# Worked Problems in Binder Design: A Minibinder for an Archaeal IS200-like Transposase Domain

## The target and its site

The target is an IS200-like transposase domain from Archaea, a member of a family of enzymes that move DNA elements by cutting and rejoining single strands. The binder is a 64-residue minibinder.

Target sequence: MNMISGSNEQIVCGRLVRHAHCVGGSNFHLQFTPAYRKKVFLESKVRAVCKRQIVMKAEKLGLAVFAIEFAPNHMHVFVGNCRKYDVPEIVHDLKGSSSFIVRKECSRELSKYLWGDKFWSAGYFYEGIGNVTSSAIKFYIERQQGKHWTEQEFAALKHMEDPRQKTLDDFN

Starting binder sequence: NRAFVLRSRKRTFGFGFDPDDPDDRERARAFRRLVRDLERRDASDDEIAEAFREFRRHQFDDRR

This is the structural model for those sequences.
């Protein structure tokens, strides 16, 4: 769904779903990519500032953040309480807030990767997800990445931020 | 900017892209082929979800 006025539009490739209504909760897995798929997230400061801004903006919008996970050239955001917003609105706000501050605070680090004036690629992916628990998040991430995560890797991911404690009341 | 949205009875998937970016245009064409393939096979909701996740993973695979 396209929420930016002007040239933006939504092309529906769907079958089976009528009138864009979906059954289920308001939980989504979002996936963003830096411009040109640059590996900006190898820089720990870029990850930290990006995560901070996404969490802050999500909280201001009233969204639950279940998890944020980084790969070198993309990131995953797992959010809930999204009933008041279309996904493009959420993506627009999260990308905008994070892009502005990351470029401001991490300009030195980003100079190795980006020469232009944007941080994010315009592209993104999203998927509606069901109930989210720690074991469900682990399983979901394994299926999304198409690889086997070690227990050590999952422990590190859980310790970066545990969204279950922040959002447990929001699941029920 | 544009977005493809694939909906089943219980799930929604989305792929936002910039039609002026050649890399995004190529990904959009690949996604459209995926959707046609799923429709031809009369794929189940689970098959659609797995196919979309596989498609998404390949778009971000680190090739070095």
């Amino acid at each position: 769904m396209n929420m930016i006025s002007g040239s933006n539009e939504q092309i529906v490739c769907g079958r089976l779903v009528r009138h864009a209504h979906c059954v289920g909760g308001s939980n989504f897995h979002l996936q963003f990519t830096p411009a040109y798929r640059k590996k900006v997230f190898l820089e720990s400061k870029v990850r930290a500032v990006c995560k901070r801004q996404i969490v802050m903006k999500a909280e201001k919008l009233g969204l639950a953040v279940f998890a944020i996970e980084f790969a070198p050239n993309h990131m995953h955001v797992f959010v809930g309480n999204c009933r008041k917003y279309d996904v493009p609105e959420i993506v627009h706000d999260l990308k905008g807030s994070s892009s502005f501050i990351v470029r401001k605070e991490c300009s030195r680090e980003l100079s190795k990767y980006l020469w232009g004036d944007k941080f994010w690629s315009a592209g993104y992916f999203y998927e509606g997800i069901g109930n989210v628990t720690s074991s469900a998040i682990k399983f979901y991430i394994e299926r999304q990445q198409g690889k086997h995560w070690t227990e050590q890797e999952f422990a590190a991911l859980k310790h970066m931020e545990d969204p279950r404690q922040k959002t447990l009341d929001d699941f029920n | 900017n544009r977005a493809f949205v694939l909906r089943s009875r219980k799930r929604t998937f989305g792929f936002g892209f910039d039609p002026d970016d050649p890399d995004d245009r190529e990904r959009a064409r690949a996604f459209r082929r995926l959707v046609r393939d799923l429709e031809r096979r009369d794929a189940s909701d689970d098959e659609i979800a797995e196919a979309f996740r596989e498609f998404r993973r390949h778009q971000f695979d680190d090739r070095r």

No laboratory binding data are used here: every structure and every effect described is computed. Whether any of these designs really binds is unknown.

The site on the target combines a loop running from Ser7 to Cys13, an exposed strand from Tyr124 to Gly128, and nearby side chains including His29, Gln31, His74 and Gln144. It offers strand edges, an aromatic surface centered on Phe125, and charged residues of both signs.

The starting binder meets it with two strands and a helix. On strand 1, binder Val5 shares a backbone hydrogen bond with target Ile11. On strand 2, binder Thr12, Gly14 and Gly16 pair in the same way with target Gly128, Tyr126 and Tyr124. From helix 2, binder Phe52, Phe55 and Phe60 pack against target Phe125, while binder Arg56 reaches target Gln31 and Gln144.

Each problem below changes one binder residue in the baseline, the best design so far. A variant replaces the baseline only when it is predicted to bind better.

## Tyrosine in place of Phe60

Does the variant with tyrosine in place of Phe60 bind the target more tightly or more loosely than the baseline?

Prediction: Neither; it is expected to bind about as well, so the baseline stays.

Phe60 sits on helix 2 and packs on target Gln31, Thr33, His74 and Phe125. Tyr60 keeps the first three contacts, loses the packing on Phe125, and gains a hydrogen bond from its backbone to target Asn73. The likely reason for the small effect is that tyrosine keeps the aromatic ring and adds only a hydroxyl.

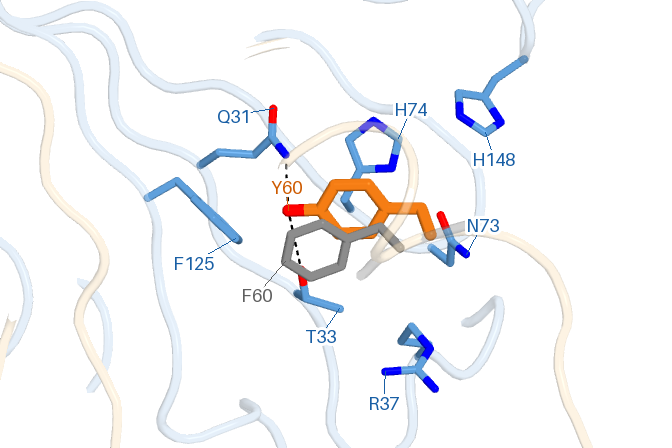
Tyrosine (orange) in place of binder Phe60 (gray), with target residues including Gln31, Thr33, His74 and Phe125 in blue. In every panel, a dashed line is a polar contact in that particular model; some don't hold up in repeat predictions, and the text doesn't count them.

## Arginine in place of Asp62

Answer with up, down, or flat: how does the variant with arginine in place of Asp62 affect binding?

Prediction: Flat. The baseline is unchanged.

Asp62 lies in the loop after helix 2, where it forms a salt bridge with target Lys39. Arg62 loses that pairing and sits near target Arg37, a like charge. Elsewhere the pose shifts: binder Ala3 gains a backbone hydrogen bond with target Gln10, while Val5 loses its own with Ile11. Perhaps these changes offset one another.

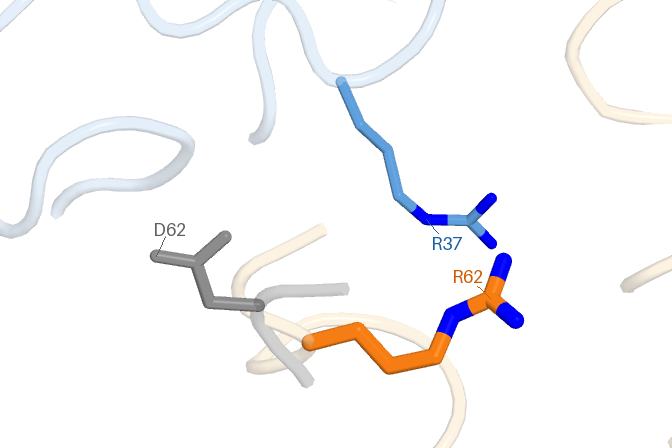
Arginine in place of binder Asp62, with the old binder laid onto the new pose and target Arg37 drawn.

## Serine in place of Ala3

Is binding to the target diminished in the variant with serine in place of Ala3?

Prediction: No, it is undiminished, but not improved either. The baseline stays.

Ala3, on strand 1, only grazes target Glu9, Gln10, Ile11 and Tyr124. Ser3 gains a backbone hydrogen bond with target Glu9. Binder Asp62 also packs on target Lys39, but binder Arg7 no longer packs on target Val17. Serine is nearly as small as alanine, which probably explains why the swap is tolerated.

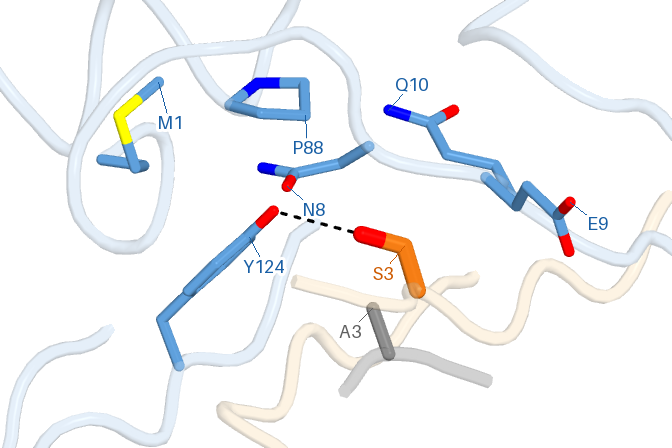
Serine in place of binder Ala3, with target residues including Glu9, Gln10 and Tyr124.

## Isoleucine in place of Leu6

Would the variant with isoleucine in place of Leu6 bind the target more tightly than the baseline, or more loosely?

Prediction: Neither; the two are expected to bind about equally well. The mutation is not carried forward.

Leu6, on strand 1, has slight contact with target Cys13; Ile6 packs on target Leu16 instead. In the shifted pose, binder Asp23 gains a salt bridge with target Lys118, while Val5 loses its backbone hydrogen bond with target Ile11. The two side chains are alike in size and greasiness, so a small effect is unsurprising.

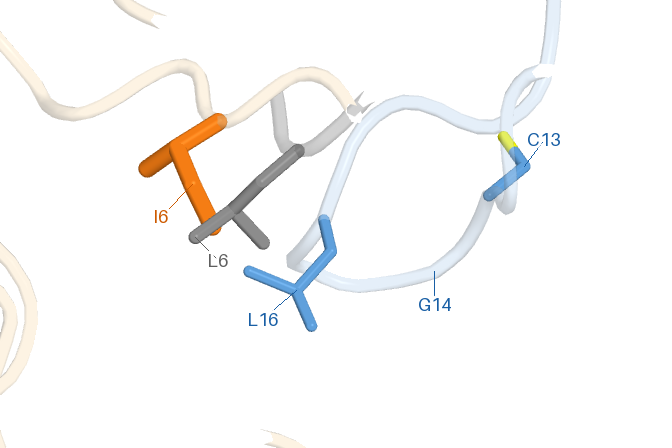
Isoleucine in place of binder Leu6, with target Cys13, Gly14 and Leu16.

## Proline in place of Ser8

Answer with up, down, or flat: how does the variant with proline in place of Ser8 affect binding?

Prediction: Down. The baseline stays.

Ser8 sits in the loop between the two binder strands, with only a light touch on target Leu16. With Pro8, the model settles on no trustworthy placement, so there are no new contacts to compare. Proline's rigid ring restricts the backbone, and that may disturb the loop joining the strands.

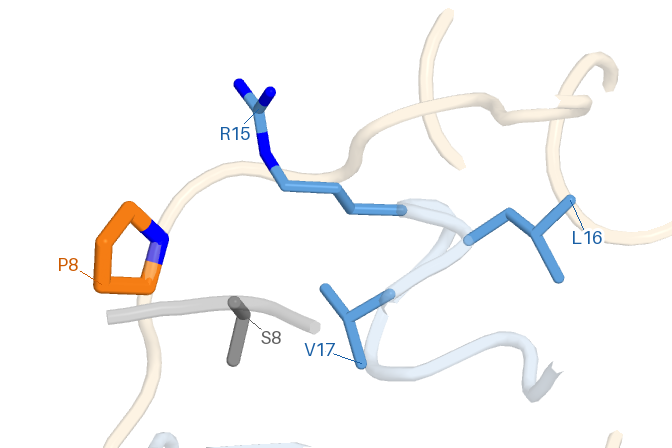
Proline in place of binder Ser8, with target Arg15, Leu16 and Val17.

## Glutamate in place of Asp23

Is binding to the target diminished in the variant with glutamate in place of Asp23?

Prediction: No, it is undiminished; it stays level with the baseline, which is kept.

Asp23, on helix 1, lies near target Arg37 with little contact, and Glu23 does the same. The pose moves slightly: binder Arg63 comes close to the like charge of target Arg37, and binder Arg7 loses its packing on target Val17. The mutation preserves the negative charge and adds only length, which fits the flat result.

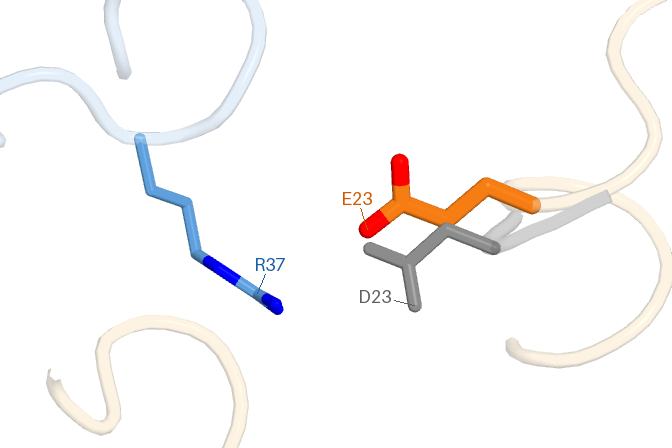
Glutamate in place of binder Asp23, with target Arg37.

## Threonine in place of Asn1

Does the variant with threonine in place of Asn1 bind the target more tightly or more loosely than the baseline?

Prediction: More tightly. Thr1 joins the baseline.

Asn1 is the binder's first residue, in a loop that brushes target Ser7, Asn8 and Ala122. Thr1 keeps these light contacts and adds equally light ones with target Glu9 and Tyr124. The pose shifts, but no strong new interaction appears. The contacts therefore leave the gain largely unexplained.

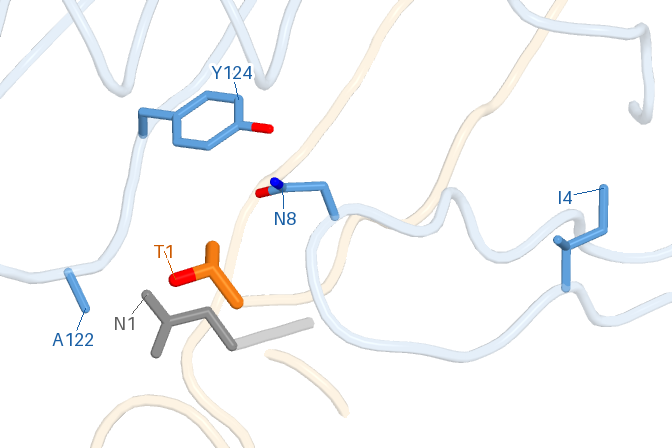
Threonine in place of binder Asn1, with target residues including Asn8, Ala122 and Tyr124.

## Valine in place of Gly16

Answer with up, down, or flat: how does the variant with valine in place of Gly16 affect binding?

Prediction: Flat. The baseline, with Thr1, is unchanged.

Gly16, on strand 2, shares a backbone hydrogen bond with target Tyr124. Val16 keeps it and packs on the same tyrosine. Binder Asp23 also gains a salt bridge with target Lys118. Against this, binder Phe52 loses its packing on target Phe125, and binder Arg53 its salt bridge with Glu127. These gains and losses may roughly cancel.

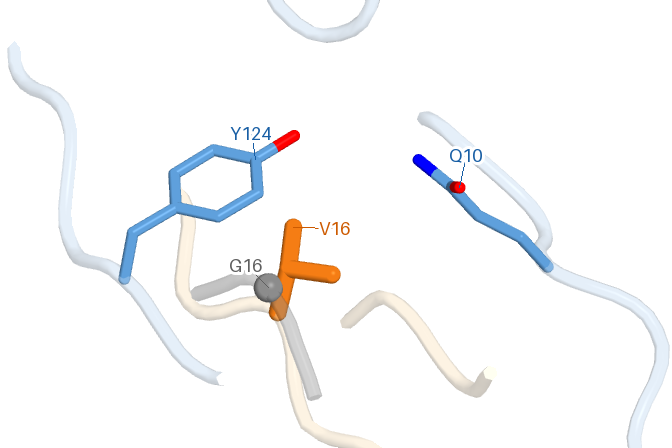
Valine in place of binder Gly16, with target Gln10 and Tyr124.

## Glutamine in place of Arg27

Is binding to the target diminished in the variant with glutamine in place of Arg27?

Prediction: Yes, diminished. Arg27 stays in the baseline.

Arg27, on helix 1, sits near target Arg37, so removing its charge might look helpful. Gln27 merely grazes Arg37. But the pose shifts, and binder Phe52 and Phe55 no longer pack on target Phe125, while Arg56 loses its salt bridge with target Glu127. The loss of this helix 2 contact surface plausibly outweighs any relief from repulsion.

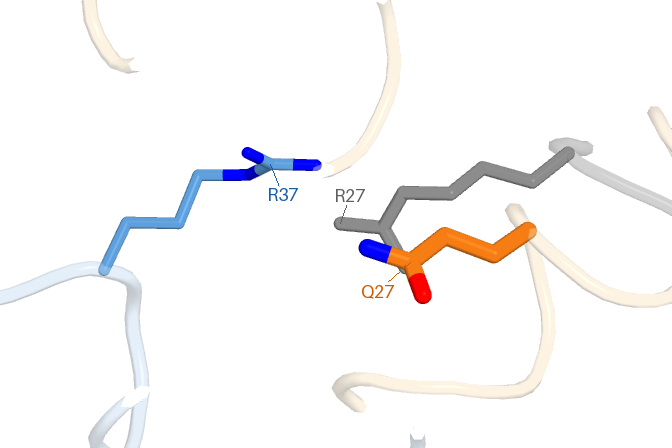
Glutamine in place of binder Arg27, with target Arg37.

## Proline in place of Val5

Does the variant with proline in place of Val5 bind the target more tightly or more loosely than the baseline?

Prediction: More loosely, and by a large margin. The baseline keeps Val5.

Val5 is on strand 1, packing on target Gln10 and Ala20 and sharing a backbone hydrogen bond with target Ile11. With Pro5, no reliable placement on the target emerges. Proline lacks the backbone N–H of other residues and fits poorly within a strand, a likely reason for the collapse.

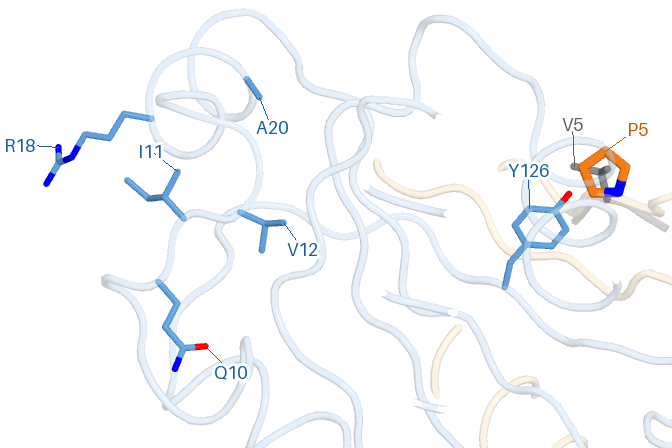
Proline in place of binder Val5, with target residues including Gln10, Ile11 and Ala20.

## Tyrosine in place of Asp42

Answer with up, down, or flat: how does the variant with tyrosine in place of Asp42 affect binding?

Prediction: Flat. The mutation is set aside.

Asp42, in the loop between the helices, forms a salt bridge with target Arg15. Tyr42 cannot replace that charge and finds no lasting contact. Binder Phe52 and Phe55 also lose their packing on target Phe125, though binder Phe13 gains packing there and Asp21 packs on target Ala122. The contacts alone do not settle why the result is level.

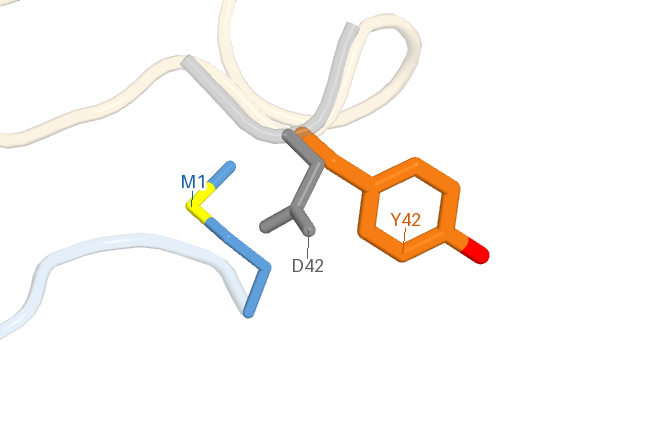
Tyrosine in place of binder Asp42, with the old binder laid onto the new pose and target Met1 drawn.

## Tyrosine in place of Arg2

Is binding to the target diminished in the variant with tyrosine in place of Arg2?

Prediction: Yes, diminished. The baseline keeps Arg2.

Arg2, at the start of strand 1, lightly touches target Glu9 and Ile11. Tyr2 lightly touches target Gln10 instead. Nearby, binder Phe4 moves its packing from target Ile11 to Val12, and Val5 loses its packing on Gln10. Tyrosine gives up a positive charge close to the negative Glu9, which may account for part of the loss.

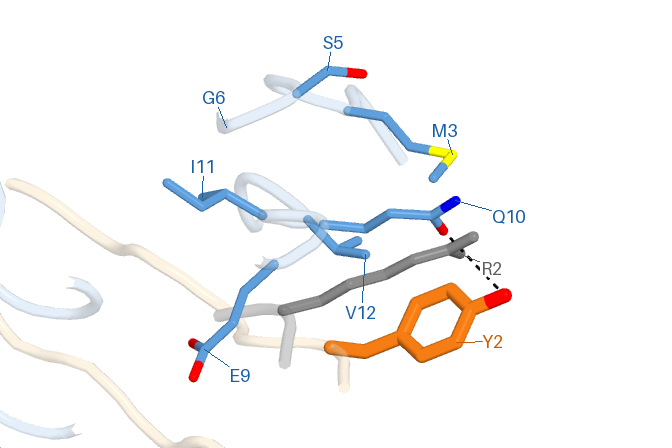
Tyrosine in place of binder Arg2, with target residues including Glu9, Gln10, Ile11 and Val12.

## Phenylalanine in place of Val5

Would the variant with phenylalanine in place of Val5 bind the target more tightly than the baseline, or more loosely?

Prediction: More loosely. Val5 remains.

Phe5 packs on target Gln10 and Tyr126, but the backbone hydrogen bond between Val5 and target Ile11 is gone. So is the packing of binder Phe52 and Phe55 on target Phe125, although binder Phe13 now packs there. The ring is much bulkier than valine, and making room for it probably disturbs the strand pairing.

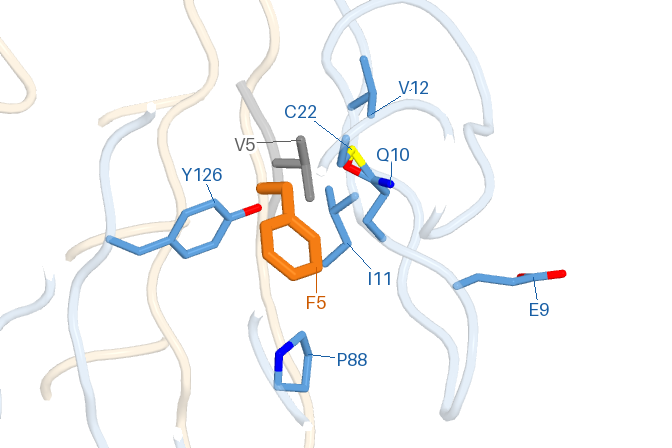
Phenylalanine in place of binder Val5, with target residues including Gln10, Ile11 and Tyr126.

## Tyrosine in place of Phe60, with Thr1 present

Answer with up, down, or flat: how does the variant with tyrosine in place of Phe60 affect binding, now that the baseline carries Thr1?

Prediction: Flat. Phe60 stays in the baseline.

This time Tyr60 keeps every listed contact of Phe60: packing on target Gln31, Thr33, His74 and Phe125, and the hydrogen bond from its backbone to target Asn73. Binder Arg56 gains a hydrogen bond to the backbone of target Gln144, while Phe4 loses its packing on Ile11. Again, the shared aromatic ring is the likely reason for so little change.

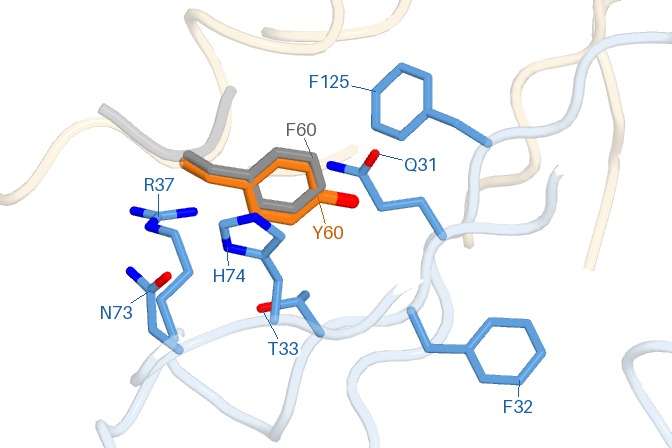
Tyrosine in place of binder Phe60 in the Thr1 baseline, with target residues including Gln31, Asn73, His74 and Phe125.

## Leucine in place of Arg11

Is binding to the target diminished in the variant with leucine in place of Arg11?

Prediction: Yes, diminished. The baseline keeps Arg11.

Arg11 lies in the loop leading into strand 2 and forms a salt bridge with target Glu127. Leu11 has no charge to offer and makes no steady contact with the target. Binder Arg7 gains packing on target Cys22, but that does not appear to compensate. Loss of the charge pair is the simplest reading.

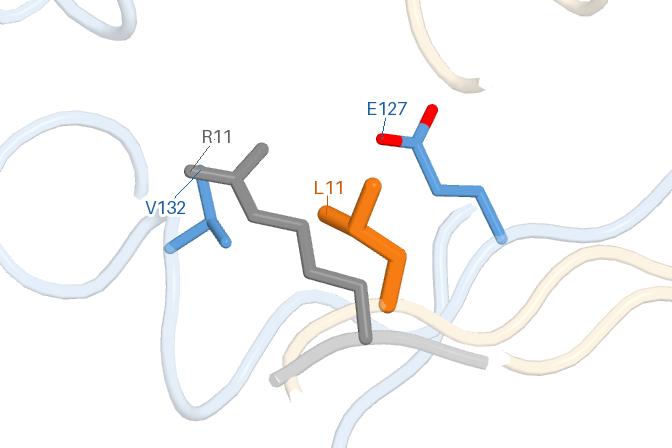
Leucine in place of binder Arg11, with target Glu127 and Val132.

## Alanine in place of Val5

Does the variant with alanine in place of Val5 bind the target more tightly or more loosely than the baseline?

Prediction: More loosely. Val5 is retained.

Ala5 only skims target Gln10, Ile11 and Tyr126, losing both Val5's packing and its backbone hydrogen bond with Ile11. Binder Phe52 also loses its packing on target Phe125, while Arg56 gains packing on Gln144. Alanine is smaller than valine and probably fills this spot too weakly.

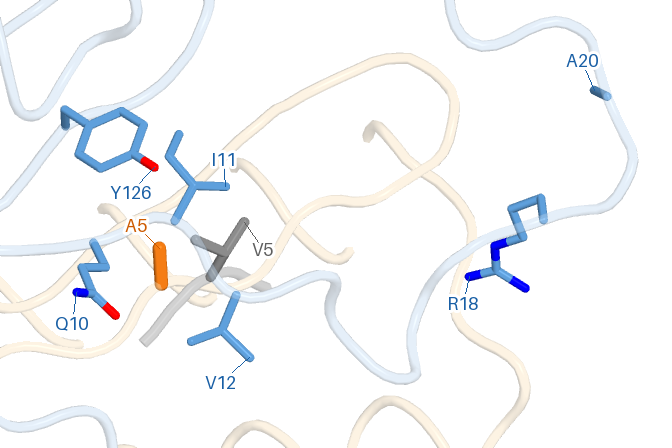
Alanine in place of binder Val5, with target residues including Gln10, Ile11 and Tyr126.

## Phenylalanine in place of Leu6

Answer with up, down, or flat: how does the variant with phenylalanine in place of Leu6 affect binding?

Prediction: Up. Phe6 joins Thr1 in the baseline.

Leu6 packs on target Leu16 in this baseline, whereas Phe6 only brushes target Arg15. The direct contact therefore does not explain the gain. Elsewhere, binder Phe13 packs on target Phe125 and Arg56 on His29, while Phe15 and Gln59 give up their packing on Phe125. The benefit may come from this rearrangement, but that remains uncertain.

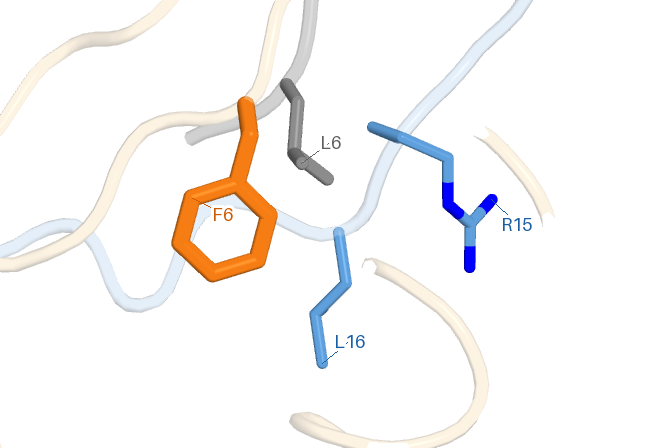
Phenylalanine in place of binder Leu6, with target Arg15 and Leu16.

## Leucine in place of Phe15

Is binding to the target diminished in the variant with leucine in place of Phe15?

Prediction: No; it is enhanced, and by a large margin. Leu15 enters the baseline.

Phe15, on strand 2, lightly touches target Tyr124 and Tyr126. Leu15 touches Tyr124 and Phe125 just as lightly. The one listed change elsewhere is that binder Arg53 no longer sits close to the like charge of target Arg143. Less repulsion there could help, but it seems a thin explanation for so large an effect.

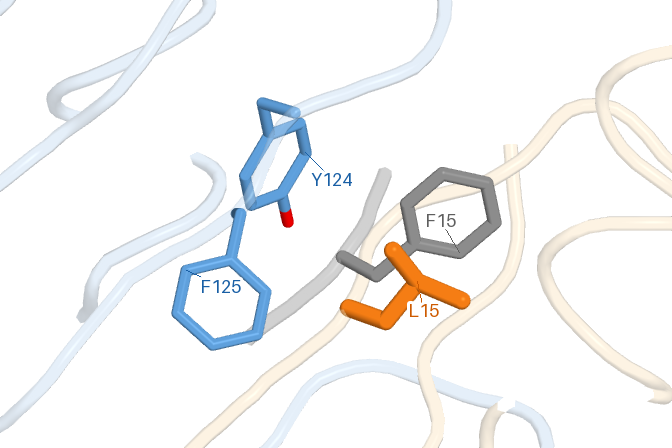
Leucine in place of binder Phe15, with target Tyr124 and Phe125.

## Asparagine in place of Gly16

Does the variant with asparagine in place of Gly16 bind the target more tightly or more loosely than the baseline?

Prediction: More loosely. Gly16 stays.

Asn16 keeps the backbone hydrogen bond with target Tyr124 and packs on that residue, as Val16 does in the earlier variant. But binder Arg56 loses its hydrogen bond to target Gln31, and Phe60 its packing on Tyr124. Asparagine's polar side chain may suit the tyrosine's ring less well than valine does, though the two variants start from different baselines.

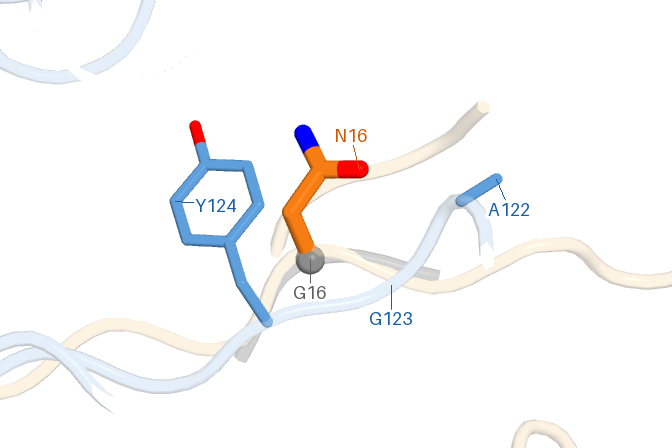
Asparagine in place of binder Gly16, with target Ala122, Gly123 and Tyr124.

## The final design

The overall best design carries three mutations: threonine in place of Asn1, phenylalanine in place of Leu6, and leucine in place of Phe15. It is predicted to bind far better than the starting binder.

Final binder sequence: TRAFVFRSRKRTFGLGFDPDDPDDRERARAFRRLVRDLERRDASDDEIAEAFREFRRHQFDDRR

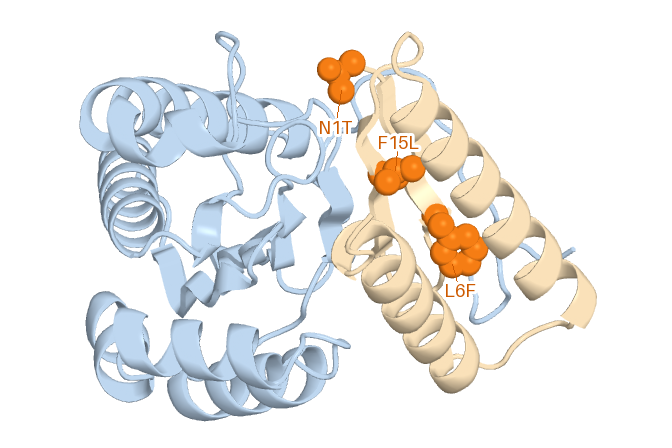
The whole final complex, with the target in pale blue, the binder in pale orange, and the side chains that differ from the start as orange spheres.

## What this target wants from a binder

The predictions favor a binder that pairs its strands with the target's and lays an aromatic helix face over target Phe125. In the final model, binder Val5 pairs with target Ile11, and binder Thr12, Gly14 and Gly16 pair with Gly128, Tyr126 and Tyr124.

Position 5 is the most sensitive one tested. Valine is favored; proline, phenylalanine and alanine are all predicted to be worse. At position 16, glycine and valine look equivalent, while asparagine costs binding.

On helix 2, an aromatic residue suits position 60, with or without a hydroxyl. Phe52 and Phe55 pack on target Phe125 in the final model, and Arg56 reaches Gln31, but none of these three is mutated here, so their importance is inferred from contacts alone.

Positive charge is favored at positions 2, 11 and 27. Arg11 has the clearest rationale, facing target Glu127, although that salt bridge is not among the final model's listed contacts. Arg27 is a caution: nearness to a like charge does not by itself justify removing an arginine.

Threonine at position 1, phenylalanine at 6 and leucine at 15 are favored, but their direct contacts are slight when introduced, so they are better kept as results than generalized as rules. Positions 3, 23, 42 and 62 tolerate the single change tried at each. Above all, avoid proline at positions 5 and 8, where it leaves no dependable predicted pose.